Swaps in a nanobody against the flavin reductase RutF

The target is the NADH-FMN oxidoreductase RutF from Burkholderiales.

Target sequence: MKTALTSPGPVAAEPGTFESKEQTTQWRQAMAEFPSGLTIVTTMDNERPSGTTVSAFCSLSLRPRLLLVCLDLRSNTLKAINETGRFAVNILSAQAQPLALKFGVKEGDKFADVDYQVGDLGCPLLSDCCANIECHVHASYIEGDHAILIGKPALIRREPAHPALVYHRGAFNA

Starting nanobody, numbered sequentially rather than by an antibody scheme: QVQLQESGGGLVQAGGSLRLSCAASGSIDNLHLVGWYRQAPGKQREFVAISGGDVTYYAGSVKGRFTISRDNAKNTVYLQMNSLEPEDTAVYYCNVDEDSDDYWGQGTQVTVSA

The predicted pose of the binder on its target:
Amino acid sequence: MKTALTSPGPVAAEPGTFESKEQTTQWRQAMAEFPSGLTIVTTMDNERPSGTTVSAFCSLSLRPRLLLVCLDLRSNTLKAINETGRFAVNILSAQAQPLALKFGVKEGDKFADVDYQVGDLGCPLLSDCCANIECHVHASYIEGDHAILIGKPALIRREPAHPALVYHRGAFNA
Amino acid sequence: QVQLQESGGGLVQAGGSLRLSCAASGSIDNLHLVGWYRQAPGKQREFVAISGGDVTYYAGSVKGRFTISRDNAKNTVYLQMNSLEPEDTAVYYCNVDEDSDDYWGQGTQVTVSA
């Protein structure tokens, strides 16, 4: 698989591109003004589930149907997806606030006591979601400190009765 | 670069309480995940508690006894530990997650005597 890498040429970074702590805080706070849903992106590598919380998700294309998610390059889930070639996007419902935090824990088995079904491609499809979208990796690009994963859906499951989890300014609005 | 300083550890008898503090050199806001982890001698470091915004999540072994909290105005994270047991003896580490970067303190020793 050919990874599309976009990097600056040999030109040295400008002072404004060496982000100060104040610039990073301003960026994070500005991005937080955009309310979003919240997802957990999952995959299954040789019967070992992996998952991480992702807010950087959107629909990309209708013809063909494509979505994207952005994962940190240091993510163990991204490393697993690179091996499996598939992932699921689990769009969280309002009841799933504890699940969003659980996948942010640094140590331990994130999947202990997590209820999920296995999808057609083998990915974990988490309970307490508004939708689960299981994908083949269609393309992958590295930009800055994240990878953009383009997914081509193979299975779509909805629970329309579940109210969505909304994330805004670091807070969960059920 | 955020630096974290834990305090409040010490020796306490079983059934007692302790309050740990973690002072950060930089700002803490609702966008940070903050947490406590612990490591007993000869064991792997394990999760204790994590907080994001107003939502918290606890390890099963401490749920109901420990409470994580934060005071963003003071850039400080707390762990209130009640009904302490000898099995809670460990070095306790504070963690602050800022997107791609994790920050850890040096740890504070908690010893619970029978």

All structures and effects of sequence changes here are computed, not measured.

1. What happens when the nanobody takes p.Val55Thr in CDR2 and p.Ser100Asn in CDR3? The variant outperforms the start in silico and becomes the parent sequence. Like valine, Thr55 rests against the target's Gln97, Leu101 and Phe172, but it adds a hydrogen bond to Gln97. Asn100 trades serine's hydrogen bond with target Asp72 for simple contact and forms a backbone hydrogen bond with target Arg74. Either swap could account for the gain.

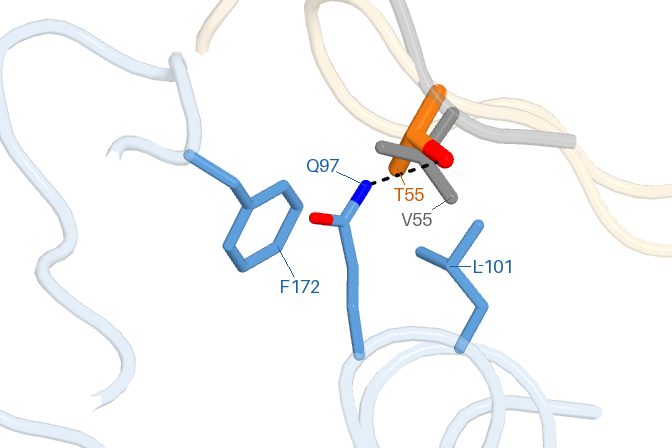
The p.Val55Thr swap beside Gln97, Leu101 and Phe172, with the old side chain gray, the new one orange and target residues blue. Dashes in these pictures mark polar contacts in a single prediction; the text goes by what most predictions agree on, which may be fewer bonds.

2. How do p.Asp29Gly in CDR1, p.Ile50Leu in CDR2 and p.Asp97Glu in CDR3 fare together? They are predicted to be very harmful, and the parent sequence stays. In the parent, Asp29 and Asp97 form salt bridges with the target's Arg28 and Lys106 respectively, while Ile50 touches target Val105. Glycine cannot supply a salt bridge, but the variant has no reliable modelled placement, so the cause remains open.

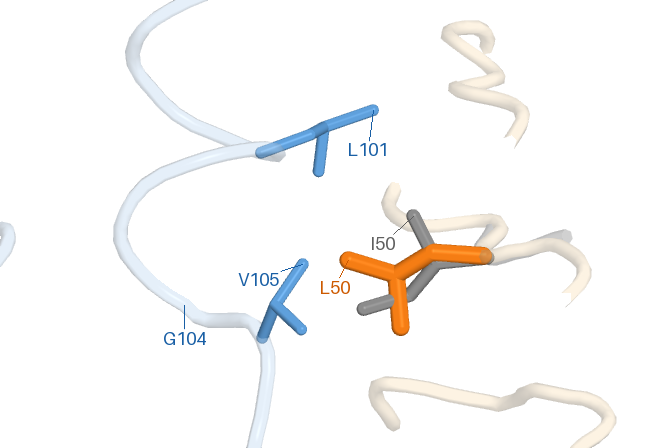
The p.Ile50Leu swap near target Leu101, Gly104 and Val105.

3. What does p.Gly52Asn do in CDR2? This variant underperforms by a wide margin in silico and is set aside. Gly52 only grazes the target's Leu101, Gly170 and Phe172. With asparagine in this version of the loop, no dependable binding arrangement emerges, leaving no new contacts to explain the drop.

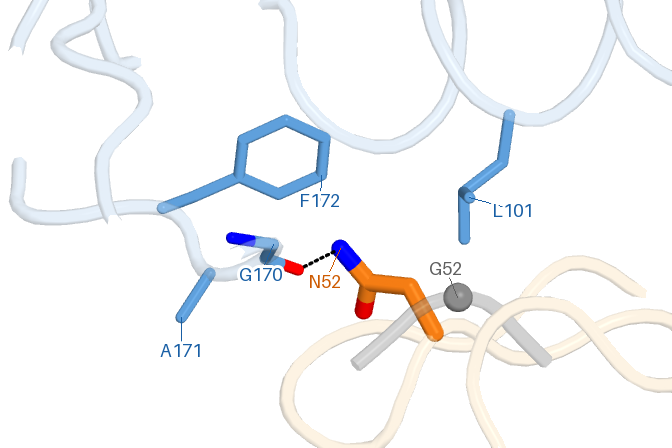
The p.Gly52Asn swap near target Leu101, Gly170, Ala171 and Phe172.

4. And p.Asp54Asn, further along CDR2? It is predicted to bind better and joins the parent sequence. Both residues touch target Ala171 and hydrogen-bond to the backbone of target Phe172. Elsewhere, the recently gained hydrogen bonds of nanobody Thr55 and Asn100 disappear, so contacts do not explain the improvement. A neutral amide may cost less to shield from water here than a charged carboxylate.

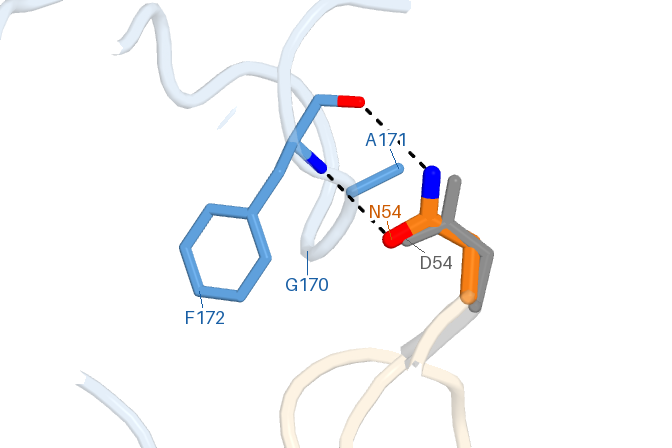
The p.Asp54Asn swap beside target Gly170, Ala171 and Phe172.

5. What comes of combining p.Leu33Val in CDR1 with p.Gly52Ile and p.Tyr57Leu in CDR2? The predicted result is a severely destabilized complex, and none is kept. In the parent, Leu33 and Gly52 only brush the target, whereas Tyr57 lies across its Leu101, Lys102 and Val105. Losing that broad ring could matter, but the variant's position is too uncertain to single out a swap.

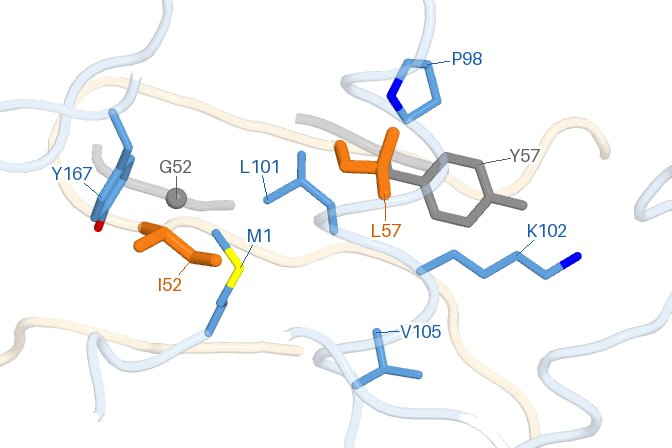
The p.Tyr57Leu and p.Gly52Ile swaps, with target residues including Pro98, Leu101, Lys102 and Val105.

6. How does p.Asn54Ser in CDR2 compare with the parent sequence? It is predicted to bind worse, so Asn54 remains. Serine makes no consistent target contact, giving up both Ala171 and the hydrogen bond to the Phe172 backbone. It is probably too short to reach as asparagine and aspartate do. A restored hydrogen bond from nanobody Thr55 to target Gln97 does not make up the difference.

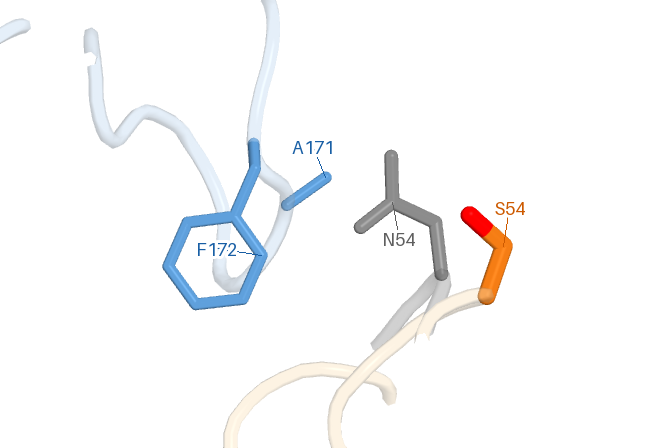
The p.Asn54Ser swap beside target Ala171 and Phe172.

7. What is the effect of p.Gly52Leu in CDR2 with p.Asp99Met in CDR3? In silico the pair underperforms badly and is dropped. Leu52 gains contact with the target's Leu101 and Phe172, but Met99 forfeits aspartate's salt bridge to target Arg28 and finds no lasting partner. The lost charge pairing and the added bulk in CDR2 are both possible causes.

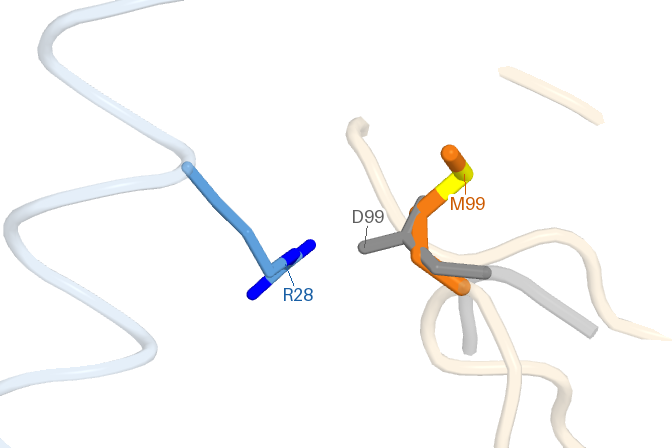
The p.Asp99Met swap near target Arg28.

8. What follows from p.Tyr57Glu in CDR2? The swap is predicted to be harmful, and tyrosine stays. Glutamate touches the target's Pro98 and Leu101 but loses Lys102 and Val105, forming no salt bridge with the lysine. An aromatic ring likely covers these nonpolar side chains and the lysine's hydrocarbon stem better than a smaller, charged residue can.

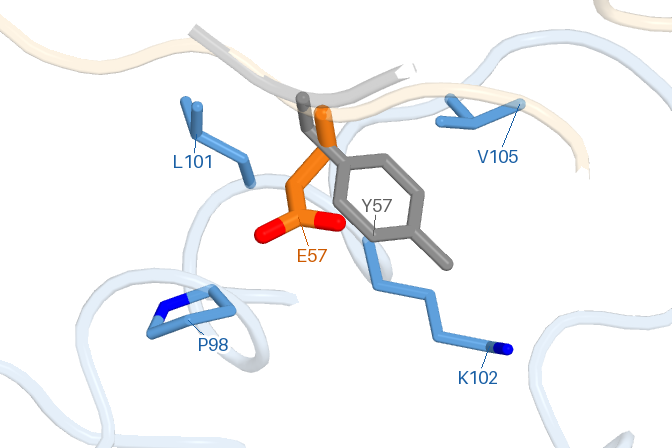
The p.Tyr57Glu swap near target Pro98, Leu101, Lys102 and Val105.

9. Where do p.Asn54Trp in CDR2 and p.Asp99Lys in CDR3 lead? This variant is predicted to bind far worse and is discarded. No trustworthy model of the complex results, so any explanation is tentative. Tryptophan may crowd the spot where Asn54 meets target Ala171 and Phe172, while lysine could repel target Arg28, the salt-bridge partner of Asp99.

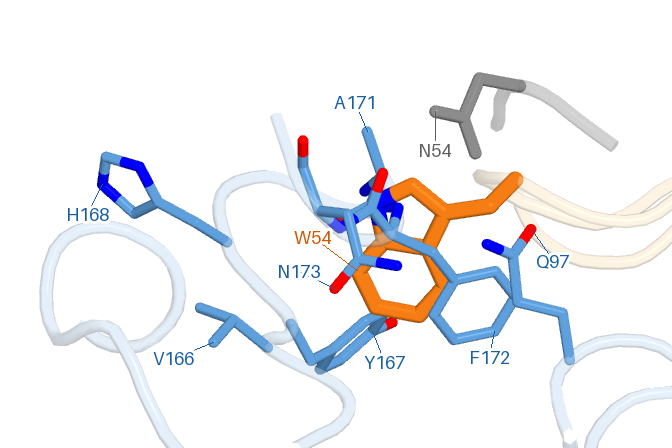
The p.Asn54Trp swap, laid onto the parent's pose, among target residues including Tyr167, Ala171 and Phe172.

10. How does p.Tyr57Phe in CDR2 perform alongside p.Asp97Leu and p.Asp99Ser in CDR3? Together they are predicted to destabilize the complex greatly, leaving the parent sequence in place. Leu97 and Ser99 lose the salt bridges to the target's Lys106 and Arg28. Phe57 meets target Pro98 and Lys102 but leaves Leu101 and Val105. In the framework, Tyr37 lets go of target Lys106 and Phe47 of Val105. The losses are too widespread to assign to one swap.

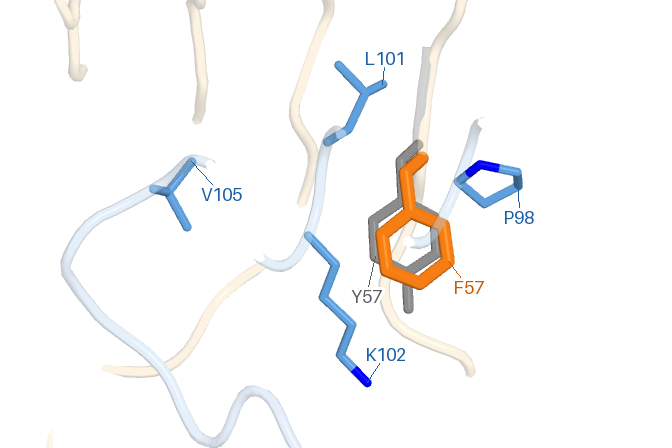
The p.Tyr57Phe swap near target Pro98, Leu101, Lys102 and Val105.

11. What about p.Thr55Leu in CDR2? It is predicted to be harmless but no real help, so the parent sequence keeps threonine. Leucine retains contact with the target's Leu101 and Phe172 and also reaches Gln97. This site appears to accept several uncharged side chains without rewarding extra bulk.

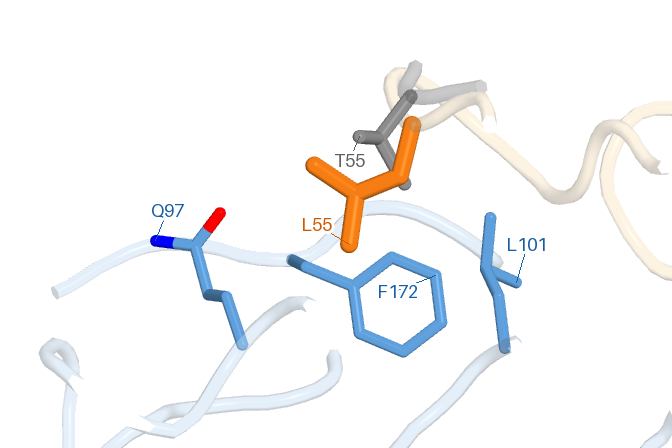
The p.Thr55Leu swap beside target Gln97, Leu101 and Phe172.

12. What happens if p.Gly52Leu in CDR2 is paired with p.Asp99Gly in CDR3? The variant falls far short of the parent in silico and is not retained. Leu52 leans on target Phe172, while Gly99 loses the salt bridge to target Arg28. The nanobody's Glu98 and Asp102 also lose their bridges to target Arg28 and Lys106. Glycine may loosen this acidic loop, though the leucine could equally be responsible.

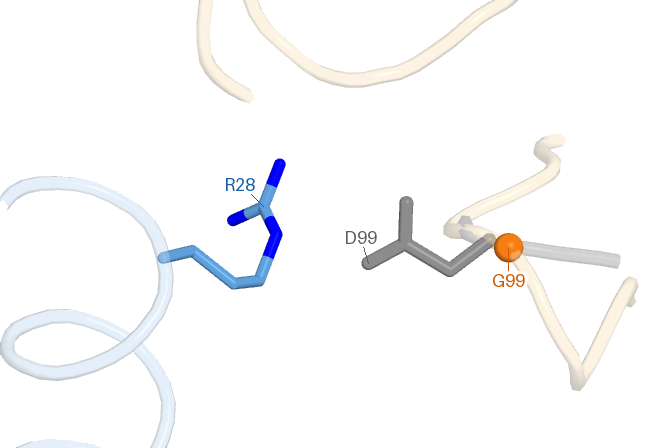
The p.Asp99Gly swap near target Arg28.

13. How do p.Gly52Asn, p.Thr55Val and p.Thr56Ser behave together in CDR2? They outperform the parent in silico, and all three are carried forward. Where glycine hardly reached the target, Asn52 nestles against Leu101 and Phe172 and hydrogen-bonds to the Gly170 backbone. Val55 adds contact with target Gln97, and Ser56, like threonine, only skims target Leu101. Asn52 fared very poorly in variant 3, before positions 54, 55 and 56 took their present residues, so its effect seems to depend on its neighbors. No single swap can claim the gain.

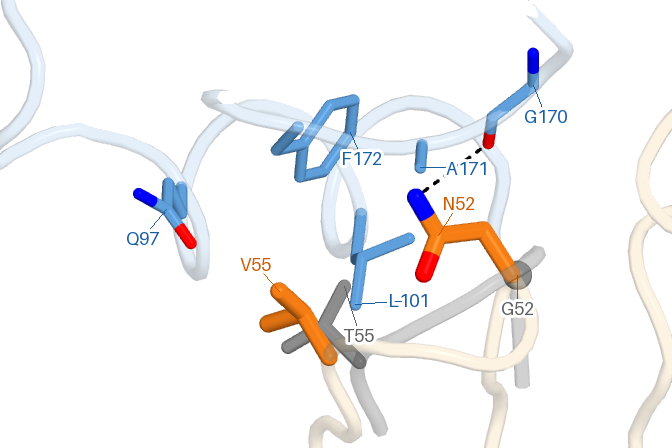
The p.Thr55Val and p.Gly52Asn swaps beside target Gln97, Leu101, Gly170, Ala171 and Phe172.

14. What does p.Leu33Pro do in CDR1? It is predicted to be highly harmful, and leucine is retained. Contact at this position shifts from target Gly104 to Leu101. Nanobody Ile50 meanwhile loses both of those residues, and nanobody Asp102 loses close contact with target Lys106. Proline's rigid backbone may disturb the surrounding binding surface.

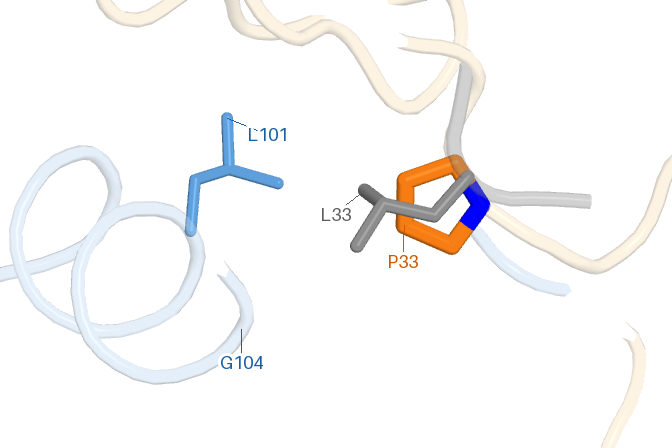
The p.Leu33Pro swap beside target Leu101 and Gly104.

15. How does the complex respond to p.Asp97Gln in CDR3? Predicted binding is about the same, and the parent sequence keeps aspartate. Glutamine gives up the salt bridge to target Lys106 but stays against that residue and hydrogen-bonds to the backbone of target Gly104. The new bond may offset the loss, suggesting that charge is not essential at this position.

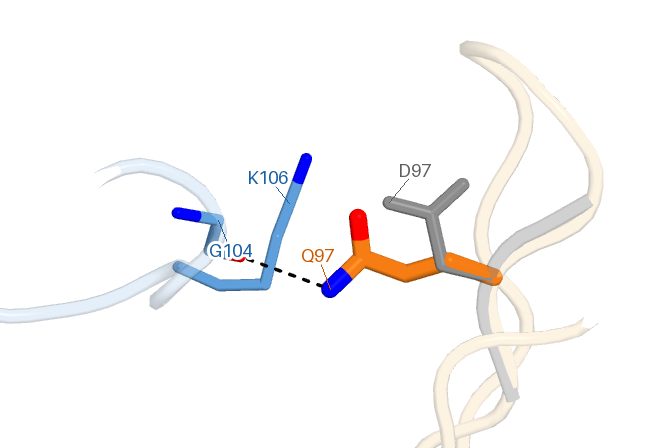
The p.Asp97Gln swap beside target Gly104 and Lys106.

16. What is the result of p.Asn52Leu in CDR2? The variant is predicted to bind much worse and is rejected. Asn52 touches the target's Leu101 and Phe172 and hydrogen-bonds to the Gly170 backbone, a bond leucine's side chain cannot make. That may explain the drop, although the variant cannot be reliably placed on the target. Leucine here may also have contributed to the results of variants 7 and 12.

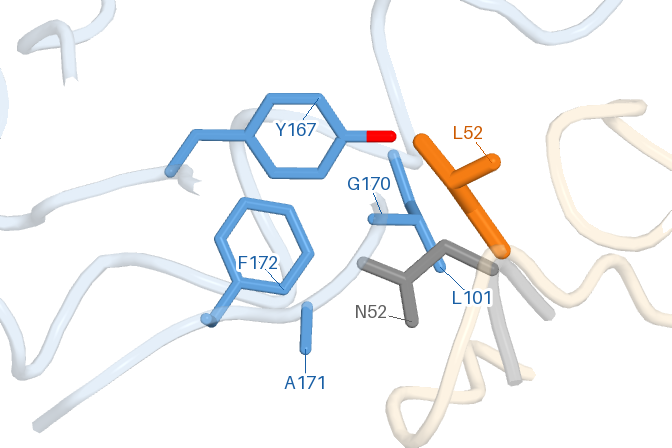
The p.Asn52Leu swap near target Leu101, Tyr167, Gly170, Ala171 and Phe172.

The best design is variant 13, which far outperforms the start in silico and has a confidently predicted interface. It carries p.Gly52Asn, p.Asp54Asn, p.Thr56Ser and p.Ser100Asn, with position 55 back to valine.

Final sequence: QVQLQESGGGLVQAGGSLRLSCAASGSIDNLHLVGWYRQAPGKQREFVAISNGNVSYYAGSVKGRFTISRDNAKNTVYLQMNSLEPEDTAVYYCNVDEDNDDYWGQGTQVTVSA

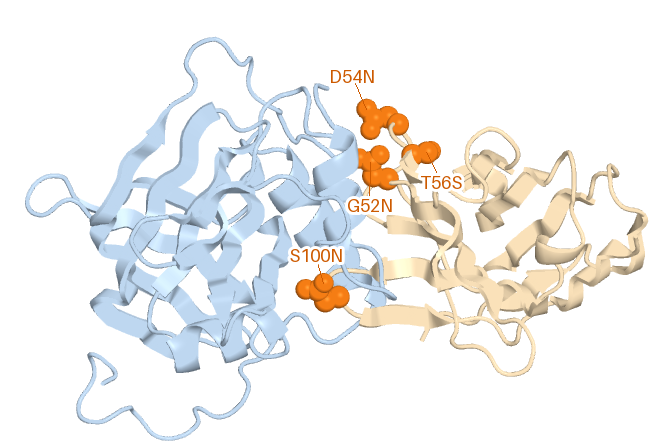
The whole final complex, with the target pale blue, the nanobody pale orange and side chains that differ from the start as orange spheres.

Against this target, the predictions favor neutral amides facing the backbone from Gly170 to Phe172. Nanobody Asn54 does better than aspartate or serine, while Asn52 is favored only with its final neighbors. Beside them, the target's Leu101, Val105 and Phe172 suit nonpolar cover, supplied by nanobody Phe47, Ile50, Val55 and Tyr57. Position 55 tolerates some variety, whereas position 57 prefers tyrosine to glutamate.

The target's basic residues attract an acidic rim. Nanobody Asp29, Glu98 and Asp99 pair with Arg28, Asp101 with Arg74, and Asp97 and Asp102 with Lys106, although glutamine can serve at 97. Every variant lacking Asp99 does far worse, but each has other swaps too, so its importance is unproven. Nanobody Leu31 also rests against target Arg28 and its neighbors, and framework Tyr37, Arg45 and Trp104 engage target Lys106 and Glu107; none of these is tested by a swap.

The predictions argue against proline at nanobody position 33, leucine at 52, serine at 54 and glutamate at 57, and suggest caution in removing the acidic side chains that face target Arg28.